Target, a protein-tyrosine-phosphatase from Porphyromonas: MWWTRNRTVDIIAAGWLEGMTDIHCHLVPAVDDGSRSLDETRQLIETMHSIGIQRIITTPHIYRRYPHNDSNTLQQEVERLLPDLSDLGVPLTLGAEYMMDEGFEAQLSKPLLTLGSSKFLLVETSFIGAPLDLYRLIQLVISAGAIPMLAHPERYLYMSDGAYSRLRGAGCAFQLNLFSLTGMYGEQVQKRAQQLLERGFYDFVGTDTHRIDFFRKTISSAKTYARYEEPIRALMSNNQTLVATRE

Starting nanobody: QVQLQESGGGLVQAGGSLRLSCTTSGRTSSIYLYSWFRQAPGEEREFVGAINWRFGYTYYADSVKGRFTISRDNAKNTFYLQMNSLKTEDTAVYYCAASGSILGLSNPEYVNYWGQGTQVTVSS

In silico complex, binder last:
């Protein structure tokens, strides 16, 4: 039945996020455009837990706009933060979202904030345009012993199908922003996320959560096609491999 | 075009083990999942498990989780289904499959290529 193929569902009410490890969010307070305070971080974690998220890899920006953020400084901030979160019952570890800007190459010579216990390094590019040397930068991540994971490729509207195929062929994994599928970033991004999902281009999924007020609005009206449930749960299952210490 | 060939089916006693092989050939660069499905007489084709070729992630139906394991041999273009602790309910024709979409996990209609099938019979 064609109409049943496009039936929508509220993914929060339907429990799609139960048991999720979130791998992309900005919960370290006052280091980037995410959480501004310990209180906001606590509210974010409580809200994430209430919708089924059981474990978090927080990924503050490493980006020239935030020049104090490097692996050492962010590690110290998280070490100070963790005691104030322990009562929430949600394990939290530190990764990072690396902007592939002109300072990126220097960051690759420092200890890398990969996701969990894995070799995956979360990277992003500008929403306006990719660096001219994008593919060289991807190769540098690999040469540094990591596997590049491109955050929310559906948000780079300037990328062609050829660019996506070339990135995947170079060994780059793709991380879906879940709420792109529910329209958080508008129709163009939503449609692209649907197309990439259906073509099998995604490997992982995250929320890209920043601020509590926007997050609450996002989850209050989160609908997408019911037929995406099993694919999304498969991506969430892949997220578990990032935190596994043994297979 | 992708071609898939199963081998290794047969008769086995309950509690026993069996290993199926699927050899792949052709234009495989667009394939996202290699999968196993099974079909018992009078029933619909049922997902068993799958492997993502690029990164090696595996997926299993709840009915086989912990008993069945998928692995691969890139040099031989072959993936395997190791079936342990077999039950009479596992009796079926087993098909290997290839899909260019993760949607192939949930619906056989999204599978792009099928093998011919191999019979597995588990006797009590």
């Amino acid at each position: 039945m064609w109409w049943t193929r496009n039936r929508t569902v509220d993914i929060i009410a339907a429990g799609w996020l139960e048991g999720m490890t979130d791998i992309h969010c900005h919960l370290v307070p006052a280091v980037d455009d995410g959480s501004r305070s310990l209180d906001e971080t606590r509210q974010l974690i409580e809200t994430m837990h209430s919708i089924g998220i059981q474990r978090i890899i927080t990924t503050p920006h490493i980006y020239r706009r935030y020049p104090h953020n490097d692996s050492n400084t962010l590690q110290q901030e998280v070490e100070r933060l963790l005691p104030d979160l322990s009562d929430l019952g949600v394990p939290l570890t530190l990764g990072a979202e690396y902007m592939m800007d002109e300072g990126f190459e220097a960051q690759l010579s420092k200890p890398l904030l990969t996701l969990g216990s894995s070799k995956f390094l979360l990277v992003e590019t500008s929403f306006i345009g990719a660096p001219l040397d994008l593919y060289r930068l991807i190769q540098l991540v690999i040469s540094a012993g990591a596997i590049p994971m491109l955050a929310h490729p559906e948000r780079y509207l300037y990328m062609s199908d050829g660019a996506y195929s070339r990135l995947r062929g170079a060994g780059c994994a793709f991380q879906l922003n879940l709420f792109s599928l529910t329209g958080m970033y508008g129709e163009q991004v939503q449609k692209r996320a649907q197309q990439l999902l259906e073509r099998g281009f995604y490997d992982f999924v995250g929320t890209d959560t920043h601020r509590i007020d926007f997050f609450r609005k996002t989850i209050s009206s989160a609908k997408t096609y019911a037929r995406y449930e099993e694919p999304i749960r498969a991506l969430m299952s892949n997220n578990q491999t990032l935190v596994a210490t043994r297979e | 075009q992708v071609q898939l060939q199963e081998s290794g089916g047969g008769l086995v006693q309950a509690g026993g083990s069996l290993r199926l092989s699927c050899t792949t050939s052709g234009r495989t660069s667009s394939i996202y999942l290699y999968s196993w499905f099974r079909q018992a007489p009078g029933e619909e084709r049922e997902f068993v498990g799958a492997i993502n070729w690029r990164f090696g992630y595996t997926y299993y139906a709840d009915s086989v989780k912990g008993r069945f394991t998928i692995s691969r041999d890139n040099a031989k273009n072959t993936f395997y289904l190791q079936m342990n602790s077999l039950k009479t309910e596992d009796t079926a024709v087993y098909y290997c499959a290839a899909s260019g979409s993760i949607l192939g996990l949930s619906n056989p209609e999204y599978v792009n290529y099928w093998g011919q099938g191999t019979q597995v019979t588990v006797s009590s």

The site is largely helical, including target residues Arg168, Leu197 to Arg199, and a face running from Arg227 to Thr241. Strands contribute Phe120, Ala173 and Phe204, and a loop carries Gly200, Tyr202 and Asp203. Numbering is sequential along each chain, not an antibody scheme.

All structures and binding outcomes here are predicted, and none is measured. Each variant is made from, and compared with, the best design so far, called the reference.

## Variant 1: p.Tyr57Phe

Binder Tyr57, in CDR2, rests against target Phe204, Asn238 and Thr241. With phenylalanine here, the design is predicted to bind far better and becomes the reference.

The ring keeps the same partners, while binder Ser106 loses its contact with target Glu230. The contacts do not explain the gain, though the hydroxyl may have been costly to bury without a hydrogen-bond partner.

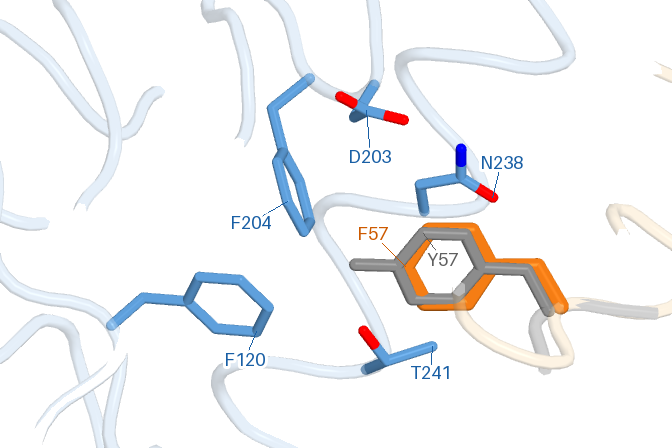
The p.Tyr57Phe edit, with the old side chain gray, the new one orange, and target residues including Phe204, Asn238 and Thr241 blue. Dashes in these pictures mark polar contacts in a single prediction; a bond that most other predictions lack is treated as absent in the text.

## Variant 2: p.Tyr59Thr

In CDR2, Tyr59 lies against target Ala234 and hydrogen-bonds to Asn238. The predicted effect of threonine is negative.

Thr59 only grazes target Ser237 and Asn238, and is probably too short to replace tyrosine. New contacts elsewhere, from binder Phe57, Ile102 and Leu105 to target Phe120, Gly200 and Ala234 respectively, do not compensate.

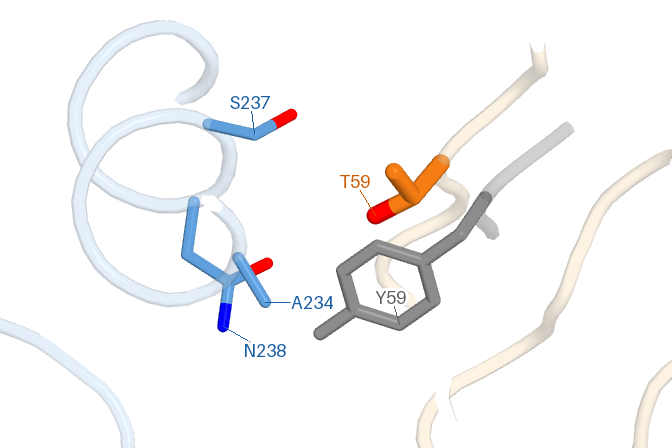
The p.Tyr59Thr edit beside target Ala234, Ser237 and Asn238.

## Variant 3: p.Phe55Lys

Phe55 of CDR2 sits against target Phe120, Ala173 and Asp203. The lysine variant is expected to be a far weaker binder.

No reliable pose emerges. Although lysine could in principle pair with Asp203, this partly nonpolar patch seems to suit a ring better than a flexible, charged chain.

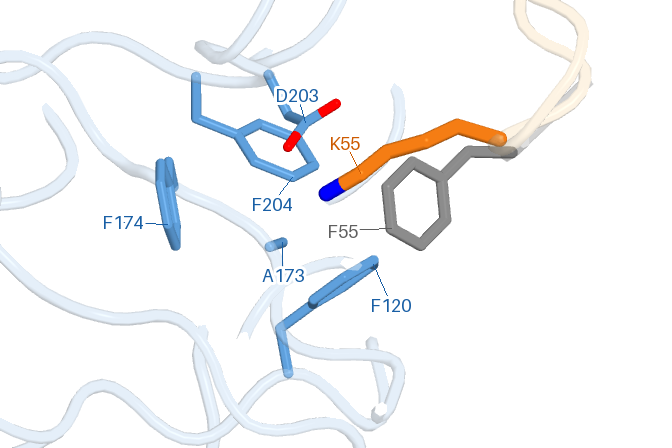
The p.Phe55Lys variant laid onto the reference pose, near target Phe120, Ala173 and Asp203.

## Variant 4: p.Tyr59Asp

Aspartate replaces the CDR2 tyrosine that reaches target Ala234 and Asn238. This variant is predicted to bind far worse.

Its placement on the target is uncertain. A short carboxylate plausibly gives up the ring's packing and adds the cost of stripping water from a charge.

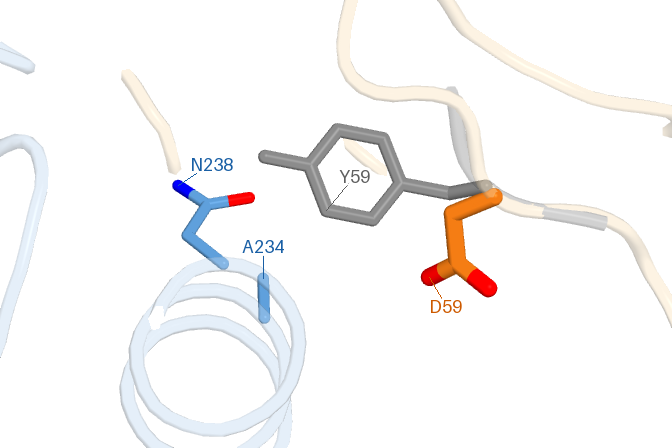
The p.Tyr59Asp edit with target Ala234 and Asn238.

## Variant 5: p.Phe57Arg

Binder Phe57, in contact with target Phe204, Asn238 and Thr241, becomes arginine. The predicted effect is strongly negative.

The complex cannot be modelled with confidence. This patch probably accommodates a neutral ring more readily than a long, charged chain.

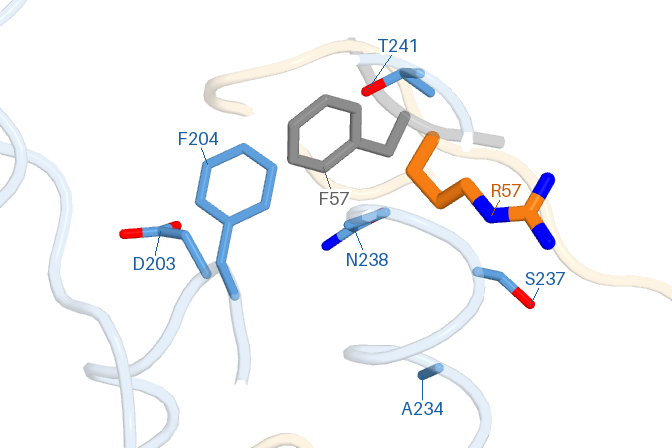
The p.Phe57Arg edit among target Asp203, Phe204, Asn238 and Thr241.

## Variant 6: p.Tyr59Leu

Leucine takes the place of binder Tyr59, which touches target Ala234 and hydrogen-bonds to Asn238. The design is predicted to bind worse.

Leu59 keeps the Ala234 contact but cannot make the hydrogen bond, suggesting that nonpolar bulk does only part of tyrosine's job.

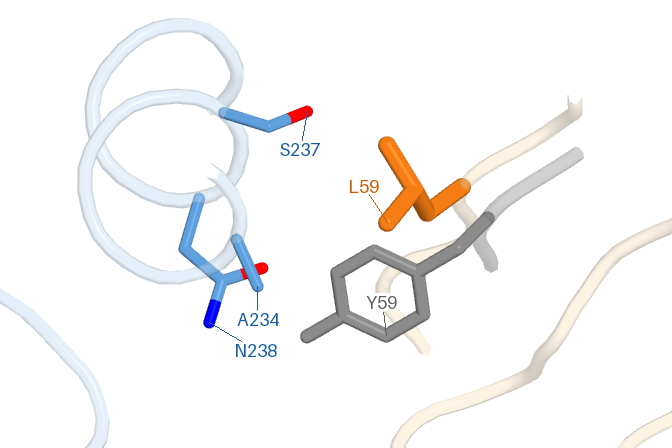
The p.Tyr59Leu edit near target Ala234, Ser237 and Asn238.

## Variant 7: p.Leu105Gly

Leu105, in CDR3, only brushes target Glu230 and Ala234. With glycine in its place, the nanobody is expected to be a much weaker binder.

There is no dependable pose, and such light contacts do not explain the loss. Leucine may support the shape of CDR3, which glycine would loosen.

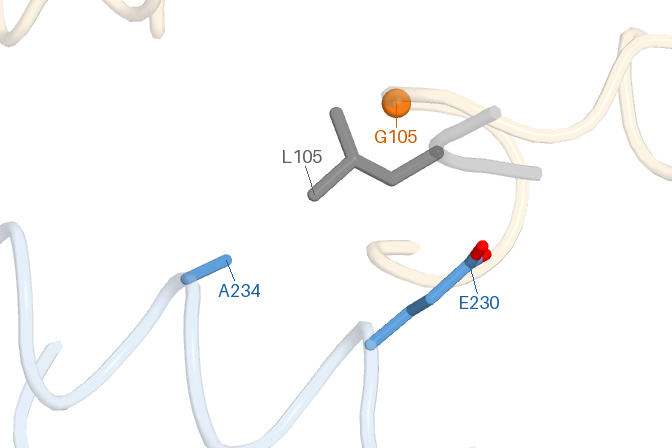
The p.Leu105Gly edit near target Glu230 and Ala234.

## Variant 8: p.Arg54Trp

Arg54 of CDR2 forms a salt bridge with target Asp203. It also leans on target Arg168, despite their like charges, and hydrogen-bonds to its backbone. The tryptophan variant is predicted to bind far worse.

It has no trustworthy pose. Losing the salt bridge and introducing a rigid, bulky ring likely outweigh any relief from charge repulsion.

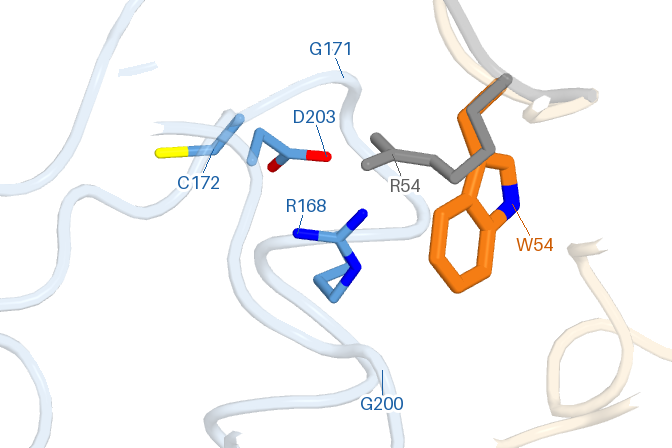
The p.Arg54Trp edit with target Arg168, Cys172 and Asp203.

## Variant 9: p.Phe57Asn

Asparagine replaces the binder ring that meets target Phe204, Asn238 and Thr241. The predicted effect is negative and large.

New contacts cannot be assigned reliably. As with arginine, a polar group seems a poor substitute for nonpolar surface here, even without a charge.

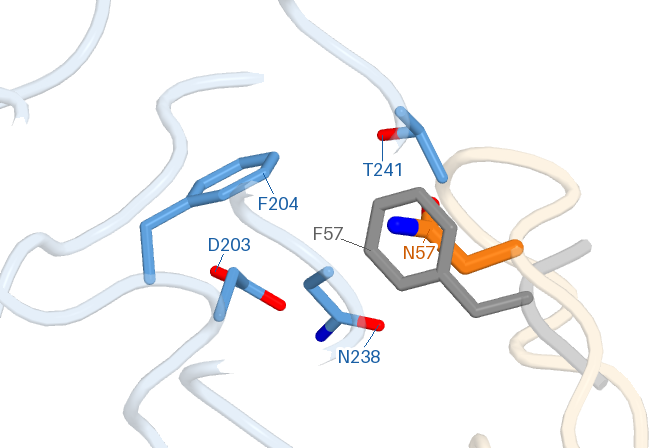
The p.Phe57Asn edit beside target Phe204, Asn238 and Thr241.

## Variant 10: p.Phe55Ile

Binder Phe55, which touches target Phe120, Ala173 and Asp203, becomes isoleucine. The result is expected to be a far weaker binder.

No convincing pose is found. Taken with the lysine result, this suggests that hydrophobicity alone is insufficient and that the ring's flat shape and reach matter.

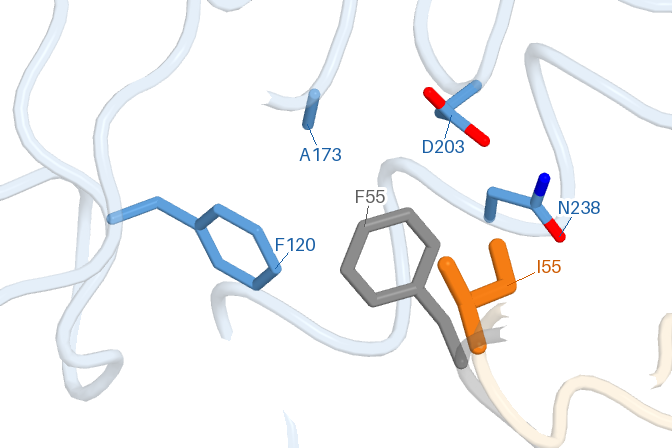
The p.Phe55Ile variant laid onto the reference pose, near target Phe120, Ala173 and Asp203.

## Variant 11: p.Phe57Leu

Leucine replaces binder Phe57 against target Phe204, Asn238 and Thr241. The predicted effect is negative.

Leu57 retains only the Asn238 contact. Being nonpolar may explain why it costs less than arginine or asparagine, but spanning the patch appears to take a ring.

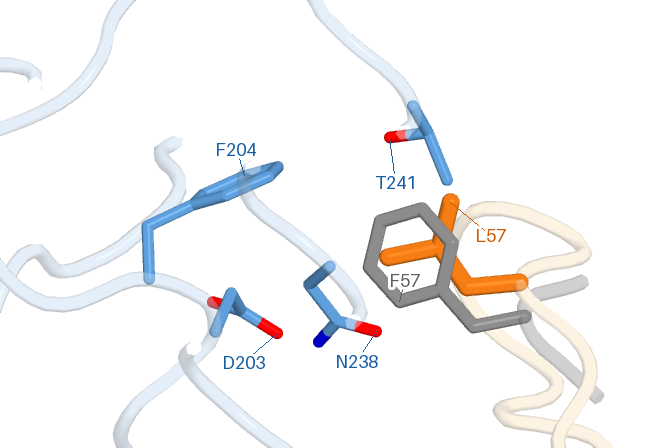
The p.Phe57Leu edit with target Phe204, Asn238 and Thr241.

## Variant 12: p.Ser30Gly

Ser30, in CDR1, has no lasting contact with the target. The glycine variant is predicted to bind better and becomes the reference, with Phe57 retained.

Gly30 makes no consistent contact either, so the interface offers no explanation. Glycine may allow the loop a more comfortable backbone conformation.

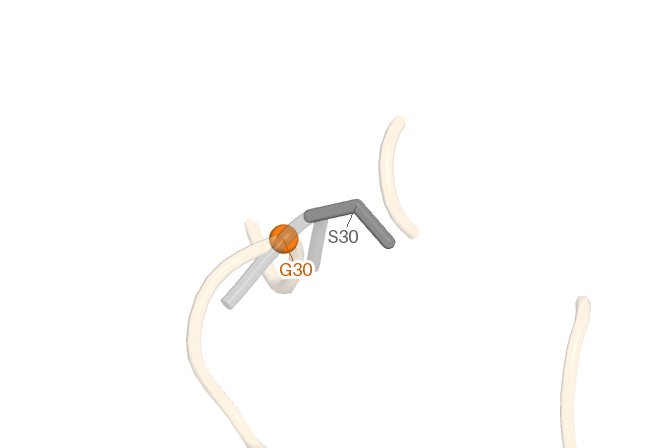
The p.Ser30Gly edit, with no target residue near enough to be drawn.

## Variant 13: p.Ser101Gly

In CDR3, Ser101 hydrogen-bonds to the backbone of target Glu198. With glycine here, the design is expected to be a weaker binder.

Gly101 merely skims target Arg199 and Gly200. Removing the hydroxyl, and its hydrogen bond, is the likely cause.

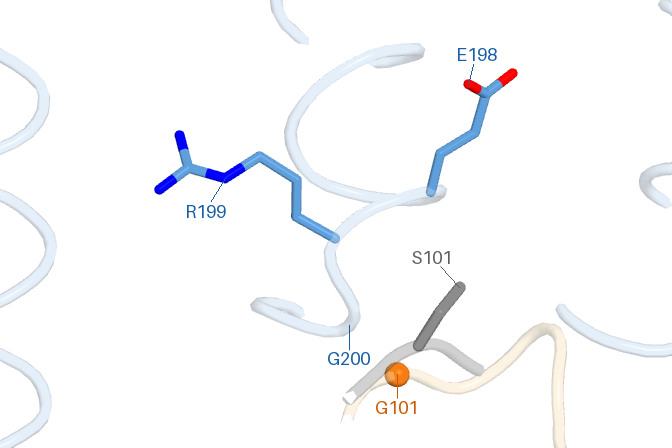
The p.Ser101Gly edit beside target Glu198, Arg199 and Gly200.

## Variant 14: p.Gly100Ser

Gly100 of CDR3 is in marginal contact with target Arg199 and Gly200. The serine variant is predicted to bind worse.

Ser100 makes the same faint contacts, leaving the loss unexplained. The loop may depend on glycine's small size or backbone freedom.

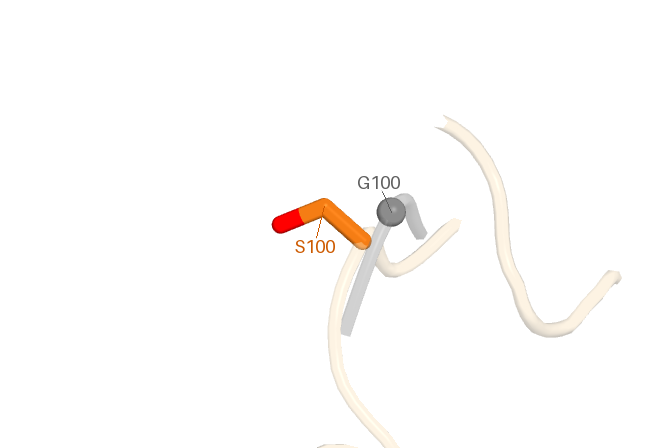
The p.Gly100Ser edit, with no target residue within drawing distance.

## Variant 15: p.Ile102Ser

Ile102, in CDR3, nestles against target Leu197, Pro231 and Leu235. The predicted effect of serine is positive, and this variant becomes the reference.

Ser102 still touches Pro231, hydrogen-bonds to the backbone of Leu197, and forms a backbone-to-backbone hydrogen bond with target Glu198. Elsewhere, binder Leu105 settles against target Glu230, while binder Tyr32 loses its hydrogen bond to the backbone of target Tyr202. The smaller residue probably lets CDR3 reach backbone groups whose hydrogen bonds outweigh the lost packing.

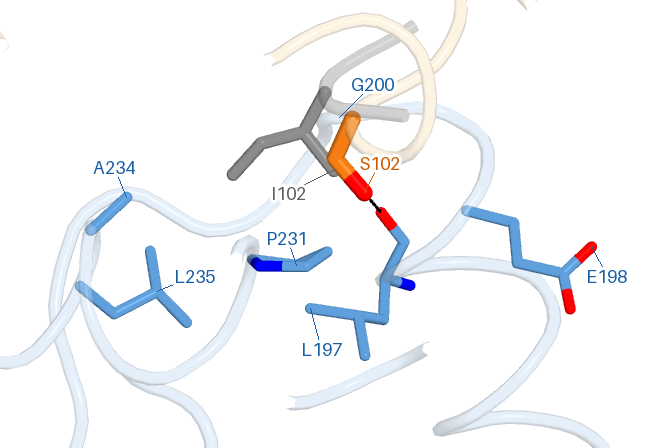
The p.Ile102Ser edit among target Leu197, Glu198, Pro231 and Leu235.

## The final design and what the target favors

The best design carries p.Ser30Gly + p.Tyr57Phe + p.Ile102Ser. It is predicted to bind far better than the starting nanobody, with a confidently modelled interface.

Final nanobody: QVQLQESGGGLVQAGGSLRLSCTTSGRTSGIYLYSWFRQAPGEEREFVGAINWRFGFTYYADSVKGRFTISRDNAKNTFYLQMNSLKTEDTAVYYCAASGSSLGLSNPEYVNYWGQGTQVTVSS

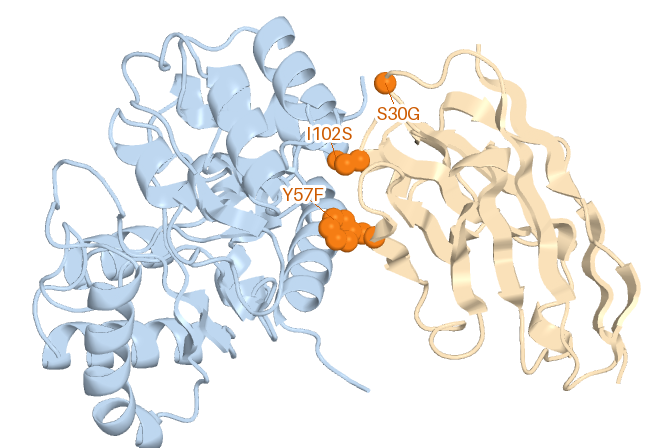
The whole final complex, with the target pale blue, the binder pale orange and the side chains that differ from the start as orange spheres.

The predictions favor an interface anchored by CDR2. It offers arginine at 54 for target Asp203, phenylalanines at 55 and 57 for the patches around target Phe120 and Phe204, and tyrosine at 59 to cover target Ala234 and hydrogen-bond to Asn238. In CDR3, they favor serines at 101 and 102, bonding to the target backbone at Leu197 and Glu198. Binder Gly30, Gly100 and Leu105 are also preferred, possibly for loop shape.

They argue against exchanging those three CDR2 rings for charged, polar or aliphatic side chains, putting tryptophan at 54 or serine at 100, and trimming 101 or 105 to glycine.